Our target is a DUF4176 domain-containing protein, and the sequence here may represent just one domain of it. The site we are looking at combines hydrophobic residues on its strands with surrounding loops that carry many polar and charged groups.

Here is the target: MNNKNKNKELLPLGSIVYLQEGTQKLMIIGRGVIFDDEETGKQAFADYMGILYPMGFQTESTIFFQHENIDKVVFVGYSDEEEGRFLEVYEKWTKTLTIPKKEIK

And here is the starting design, a minibinder of 69 residues: MEKFFRVLQSYRQGINEAVRRDPESAPEIRRRARDVGYRATLDWARGKIDADQVQARFKAFLAEVAASQ

Co-folded model of the target and the binder:
Amino acid sequence: MNNKNKNKELLPLGSIVYLQEGTQKLMIIGRGVIFDDEETGKQAFADYMGILYPMGFQTESTIFFQHENIDKVVFVGYSDEEEGRFLEVYEKWTKTLTIPKKEIK
Amino acid sequence: MEKFFRVLQSYRQGINEAVRRDPESAPEIRRRARDVGYRATLDWARGKIDADQVQARFKAFLAEVAASQ
């Protein structure tokens, strides 16, 4: 790994965003998600699991997306020292991960 | 958002009815339902389809499930 790649800013839980070309606000409720991707039949990885704001969590309307899919951050969620420690763990974990990121089409 | 919410609640009700009719298949029905919901929600949130098109996808899935029961 190189020193230049430390500036990824994974958003905290509770952050509210729009995706590119998106018309609906999403709230981030999960990060670093490995799931069985029904569209490919293989495991995939996503930076974020989101729900529709203000509707909230509904099992059938959760979505996965990557940091690169975010167009605008409306609200940055709560963050403290625990968040900082998590981000260090997350960075180390992603460096060892062999499961591919899901391409959002 | 109001129409999407109503469409989603109707979809969830239909899923529960399908599961009630065939409890042994419930995990598979719910898994398929989540996949349909995921794609429709993503497409709607990205402005690719409207709530009527979401409803059409949900109804088509529920009809497919009912035909196999």

Every structure and every effect on binding that follows is computed rather than measured.

The binder meets the site with two helices. The first lies against the target loop bearing M55, Q58, E60 and S61. The second runs from the target's acidic E38 and E39, across its strand residues L52 and I63, to its loop around T23. Each trial edits the working design, meaning the best one so far.

## Trial 1: Y11N

We begin on the first helix, where Y11 rests against target E60. Changing it to asparagine is predicted to diminish binding, so we keep tyrosine. N11 makes no steady contact, and the binder's neighboring R12 also stops packing against E60. Asparagine is probably too short to cover that glutamate.

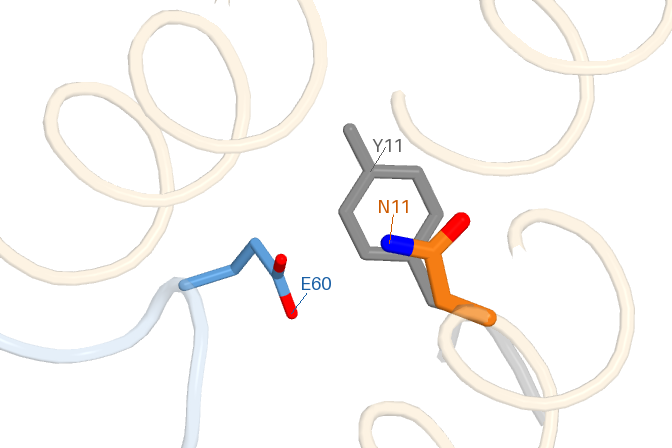
Y11N beside target E60, with the old side chain in gray, the new one in orange and target residues in blue. Here and below, any dashes link polar atoms that lie close in one sampled model; the discussion ignores those that don't recur across predictions.

## Trial 2: T41H

On the second helix, T41 nestles among target L52, S61 and I63. Histidine here is strongly disfavored by the calculation, and threonine stays. The variant cannot be placed on the target with confidence, so we have no new contacts to read. A plausible explanation is that the ring needs more room than this spot offers.

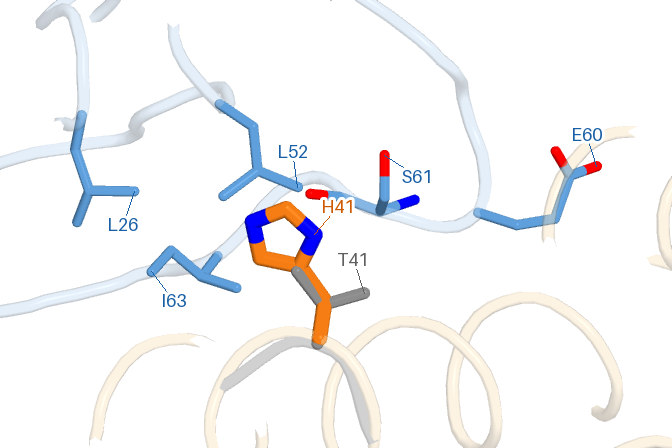
T41H laid onto the earlier design's pose, among target L26, L52, E60, S61 and I63.

## Trial 3: M1L, T41F, L42V and R46Q

Now T41 changes along with three other residues. M1 grazes the target around P54, L42 leans on target I63 and I104, and R46 meets target L19 while hydrogen bonding to the backbone of K105. The set is computed to be highly unfavorable and is dropped. No reliable complex emerges. A second ring at position 41 makes crowding a suspect, although any of the edits could contribute.

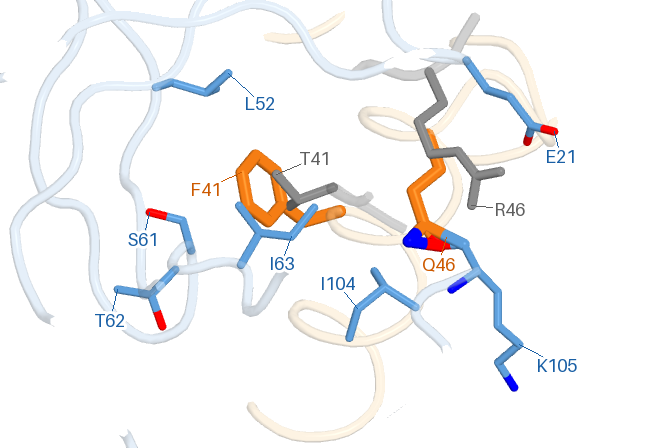
T41F and R46Q, with target residues including L52, I63, I104 and K105.

## Trial 4: L8V and K48A

Back on the first helix, L8 fits against target M55, Q58 and S61, while K48, in a binder loop, only brushes target K105. Shortening both is predicted to diminish binding sharply, and neither edit is kept. The binder's placement becomes uncertain. Valine has less reach than leucine and suits a helix less well, so it may be the cause.

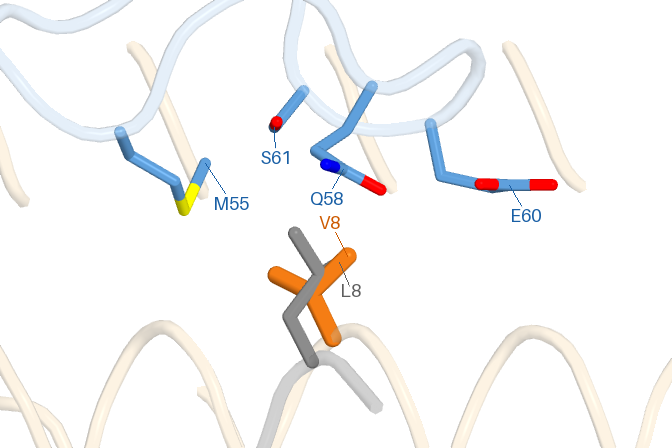
L8V near target M55, Q58, E60 and S61.

## Trial 5: L8V and K48T

Again valine replaces L8 beside target M55, but this time the lysine near target K105 becomes threonine. The calculation strongly disfavors the pair, leaving the working design unchanged. Once more there is no dependable model of the complex. The shared L8V is the likelier cause, but notice that both trials also remove K48.

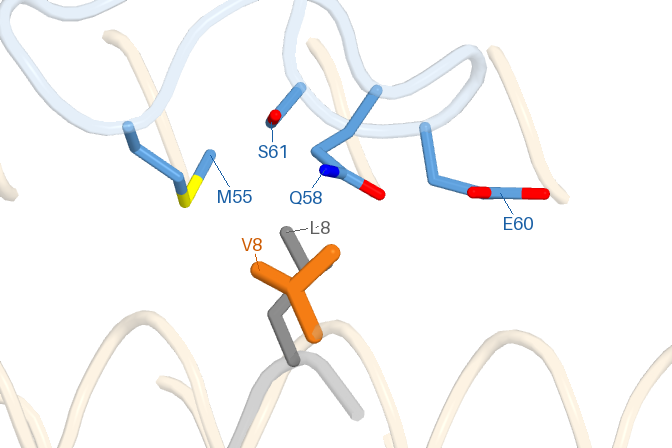
L8V in this variant, alongside target M55, Q58, E60 and S61.

## Trial 6: L42S

L42 lies against two target isoleucines, I63 and I104. Serine in its place is computed to be unfavorable, so leucine remains. S42 only skims I63, and the binder's Y38 trades its own contact with I63 for contacts with target E60 and T62. We can infer that a small polar side chain leaves this hydrophobic patch poorly covered.

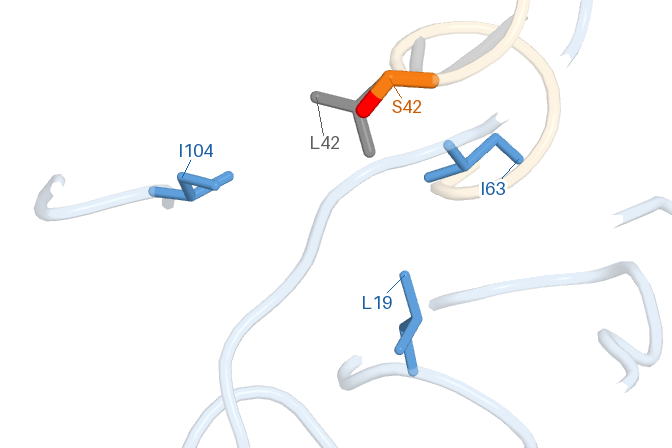
L42S with target L19, I63 and I104.

## Trial 7: R34Y and R46Q

Here two arginines on the second helix change: R34, which touches target T59, and R46, which reaches target L19 and the K105 backbone. The pair is disfavored by the calculation and set aside. Y34 still touches T59, whereas Q46 loses the hydrogen bond and makes only glancing contacts. That points toward position 46, though the edits are not tested separately.

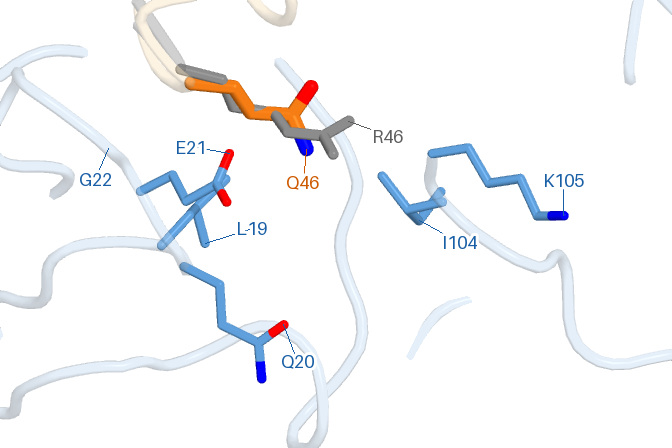
R46Q amid target L19, Q20, E21, G22, I104 and K105.

## Trial 8: R12K

R12, on the first helix, hydrogen bonds to target Q58 and lies along target E60, forming a salt bridge with it. Lysine here is predicted to boost binding, and R12K joins the working design. K12 keeps the hydrogen bond and the packing, but the salt bridge is no longer seen. The positive charge is conserved, yet the contacts do not explain the gain.

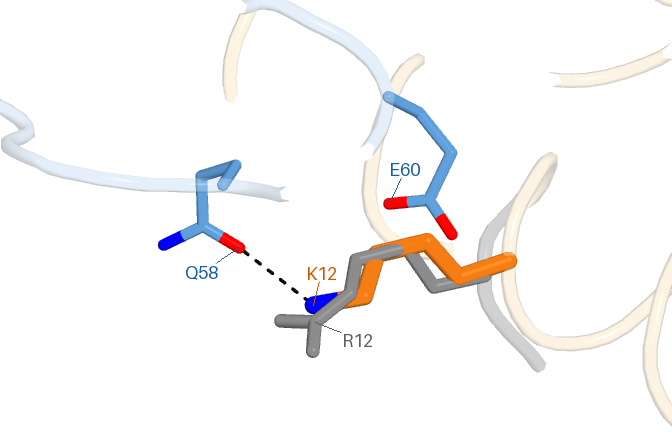
R12K next to target Q58 and E60.

## Trial 9: L8Y and A45Q

This trial enlarges two residues. L8 sits against target M55, Q58 and S61, and A45 lies close enough to target T23 and Q24 for hydrogen bonding between the backbones. The combination is computed to be very unfavorable, and we discard it. The binder has no convincing position on the target. Either larger side chain might hold the two surfaces apart.

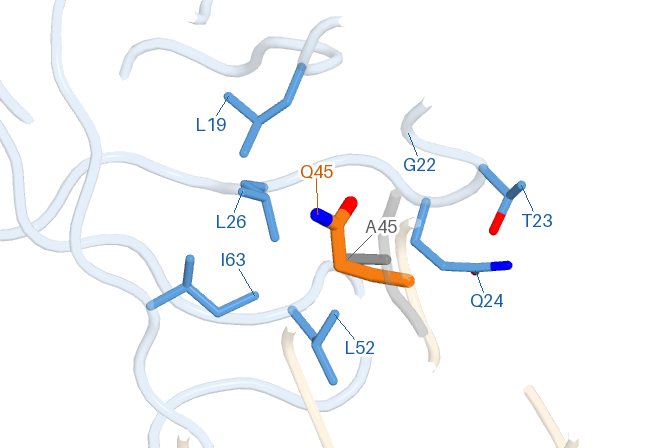
A45Q with target residues including T23, Q24, L26 and L52.

## Trial 10: G37Y

G37, on the second helix, makes only faint contact with target E60 and S61. Putting tyrosine there is predicted to diminish binding greatly, so glycine stays. No trustworthy arrangement is found. The helix probably passes too close to the target loop to admit a ring, which reminds us that a residue with little contact need not have room to grow.

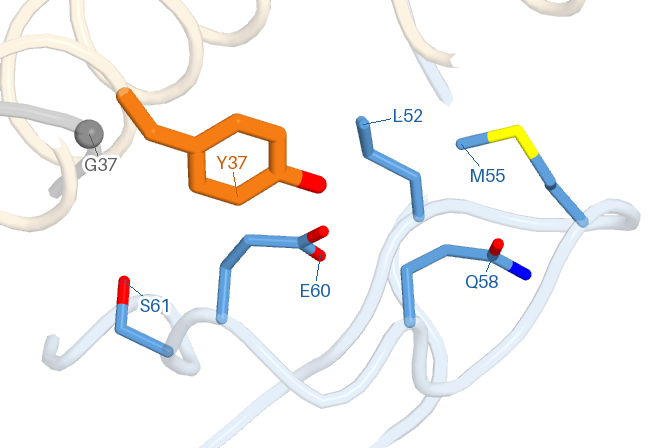
G37Y near target L52, M55, Q58, E60 and S61.

## Trial 11: L42E and R46L

L42 covers target I63 and I104, and R46 links target L19 with the backbone of K105. Changing them to glutamate and leucine is heavily disfavored by the calculation, and both originals remain. The complex is too uncertain to inspect. Chemistry suggests two costs: a charge arrives on a hydrophobic patch, and leucine's side chain cannot donate arginine's hydrogen bond.

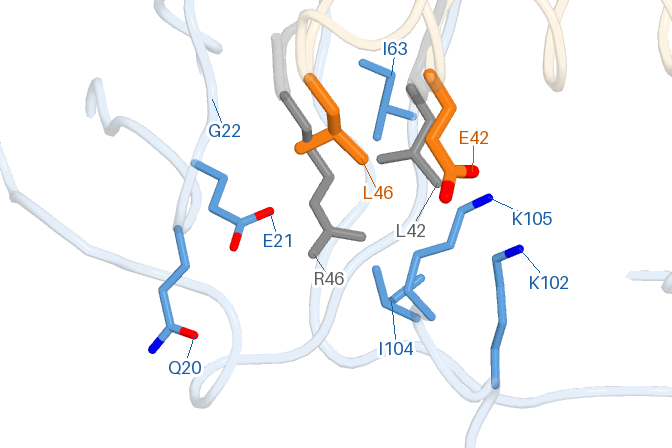
L42E and R46L, with target residues including E21, I63, I104 and K105.

## Trial 12: M1L, F4L, G37Y and A45G

M1 and G37 touch the target lightly, F4 presses against target L52, M55 and S61, and A45 adjoins target T23 and Q24. Editing all four is computed to be strongly unfavorable, and nothing carries forward. The prediction gives no clear binding mode. G37Y was very costly alone and could account for this, so we learn little about the other three.

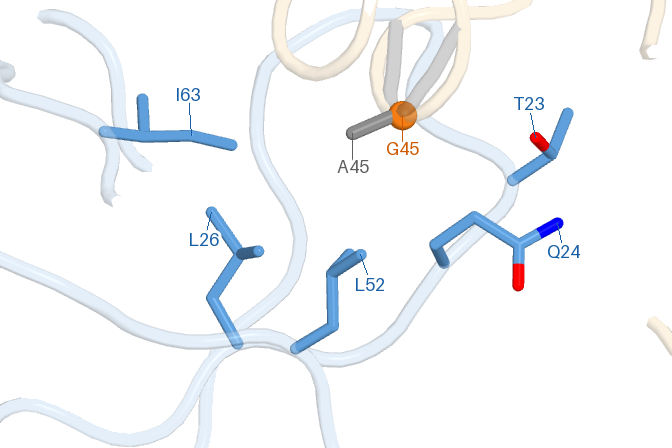
A45G laid onto the earlier design's pose, with target T23, Q24, L26, L52 and I63.

## Trial 13: R31K

R31, on the second helix, rests against target E38 and forms a salt bridge with it. Lysine is computed to be about neutral, and the working design keeps arginine. K31 retains the salt bridge without the packing, which suggests that the charge is what counts most here.

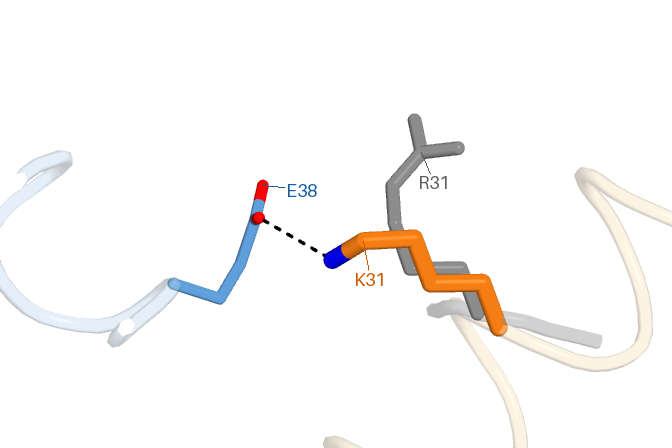
R31K opposite target E38.

## Trial 14: F4H and D35N

We now have one edit on each helix. F4 contacts target L52, M55 and S61, while D35 touches target E38 and puts its negative charge close to target E39. The pair is favored by the calculation, and both enter the working design.

N35 still touches E38, without the like-charge pairing. H4 keeps only M55, and elsewhere the binder's M1, A45 and R46 pick up target P54, L26 and I104, respectively. Binder L8 loses target S61, and A45 loses target Q24. Relief of repulsion is an appealing explanation, but we cannot divide the credit between the edits.

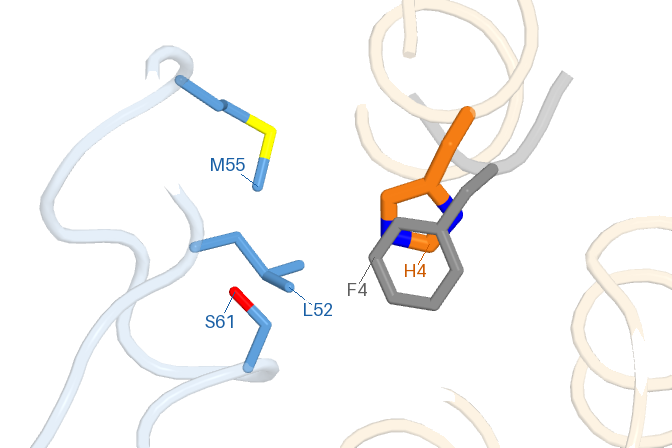
F4H beside target L52, M55 and S61.

## Trial 15: W44F

W44, late in the second helix, lies against target Q24 and L52, and its backbone hydrogen bonds to target T23. Phenylalanine is predicted to leave binding essentially unchanged, so the edit is not adopted. F44 preserves all those contacts, although a few shift elsewhere. The smaller ring appears sufficient for the job.

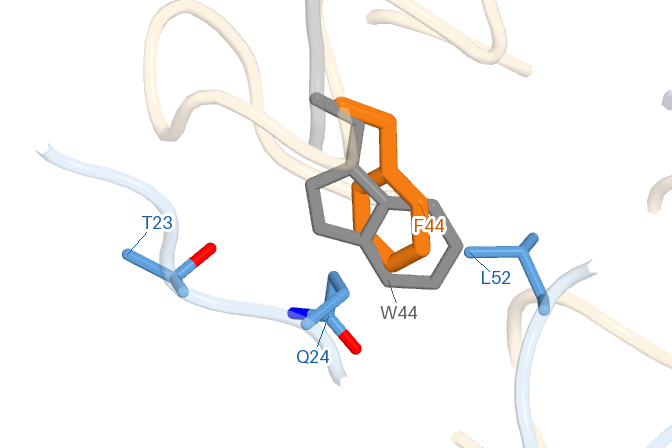
W44F with target T23, Q24 and L52.

## Trial 16: G37F and W44Y

Next, W44 becomes tyrosine beside target Q24 and L52, and G37, which skims target E60 and S61, becomes phenylalanine. This is predicted to diminish binding severely, and neither edit is retained. There is no credible docked structure. Given what G37Y did, crowding at position 37 seems likely, and the effect of Y44 remains unknown.

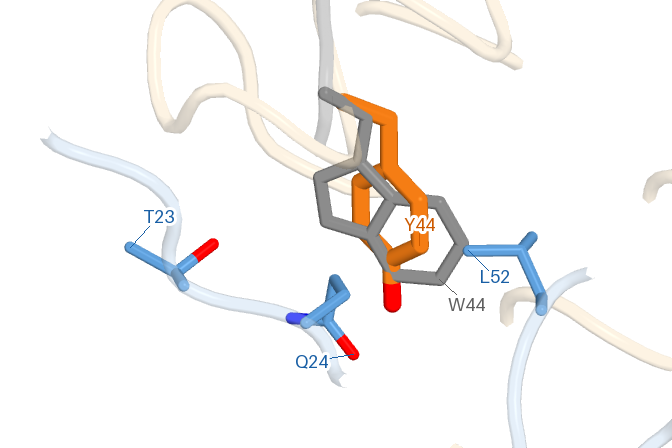
W44Y with target T23, Q24 and L52.

## Trial 17: R31Y

We return to R31 and its salt bridge with target E38. Tyrosine is disfavored by the calculation, so arginine stays. Y31 hardly reaches the glutamate, and the salt bridge is gone. Set beside the tolerated lysine, this supports the idea that position 31 benefits from a positive charge.

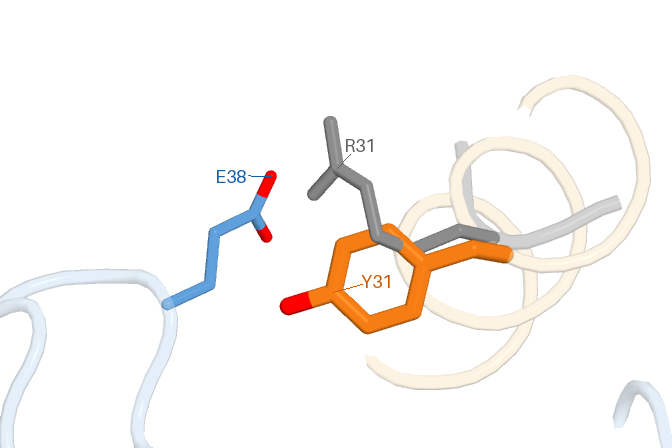
R31Y opposite target E38.

## Trial 18: A45H and G47N

In the working design, A45 touches target L26 and shares a backbone hydrogen bond with target T23. G47, in the binder loop just beyond, brushes target E21, G22 and T23. The two edits are computed to be highly unfavorable and are left behind. With the binder's position unresolved, we can only infer a cause: histidine may crowd the target, or the binder loop may need glycine's flexibility.

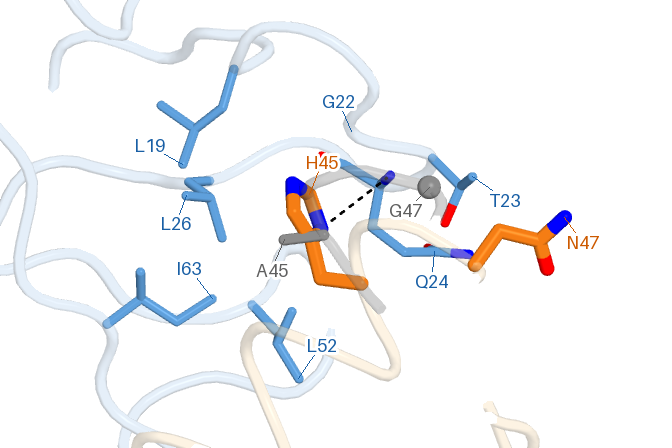
A45H and G47N, with target residues including G22, T23, Q24 and L26.

## Trial 19: H4F, A18L, Y38Q and W44F

On the first helix, H4 touches target M55, and A18 has no steady target contact. On the second, Y38 lies against target E39, I63, F64 and K102, and W44 against target Q24 and L52. Together the four edits are predicted to boost binding, and all pass into the working design.

The restored F4 regains target L52 and S61. Q38 gives up tyrosine's packing for a hydrogen bond to target T62 and a backbone-to-backbone bond with target E60. F44 keeps tryptophan's contacts, L18 still has no steady partner on the target, and binder N35 gains a hydrogen bond to target E38. The new polar bonds and recovered packing may both help, but no single edit can claim the gain, and W44F alone was about neutral.

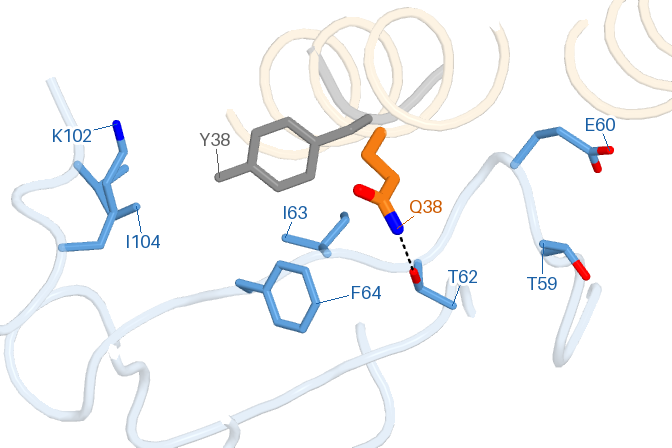
Y38Q with target residues including E60, T62, I63, F64 and K102.

## The resulting design

That working design is the best overall, and the calculation favors it strongly over the start. It carries R12K, A18L, D35N, Y38Q and W44F, with position 4 back at phenylalanine, and its interface is predicted with confidence.

Here is its sequence: MEKFFRVLQSYKQGINELVRRDPESAPEIRRRARNVGQRATLDFARGKIDADQVQARFKAFLAEVAASQ

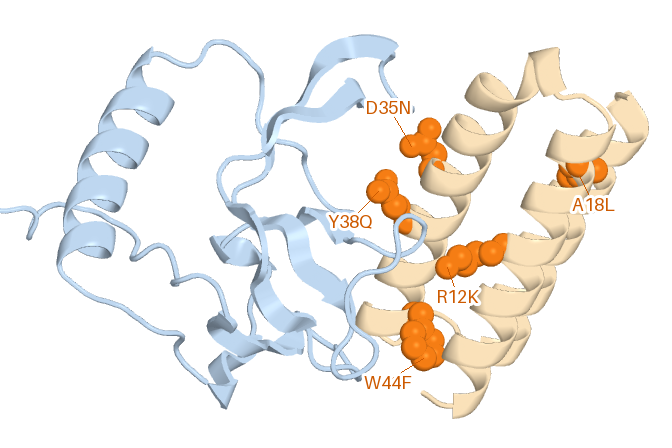
The whole final complex, with the target in pale blue, the binder in pale orange and side chains that differ from the start as orange spheres.

So what does this target want from a binder? At the center, the predictions favor closely fitted packing: F4 and L8 around target M55, a compact T41 against target L52 and I63, and a hydrophobic L42 over target I63 and I104. Either phenylalanine or tryptophan serves at binder position 44. Where the second helix approaches the target's loops, the favored designs keep the small G37 and A45.

Around that center, the predictions favor polar partners: a positive charge at 31 for target E38, and lysine at 12 beside target Q58 and E60. They also lean toward a neutral asparagine at 35 by the target's glutamates, glutamine at 38 for target T62 and arginine at 46 for the backbone of target K105, although those three readings rest on combined edits.

What the predictions advise against is a ring at 37 or 41, a small polar residue at 11 or 42, and losing the charge at 31. With less certainty, they also warn against exchanging leucine at 8 for valine or tyrosine, adding bulk at 45, and placing a negative charge on the target's hydrophobic patch or beside its acidic loop.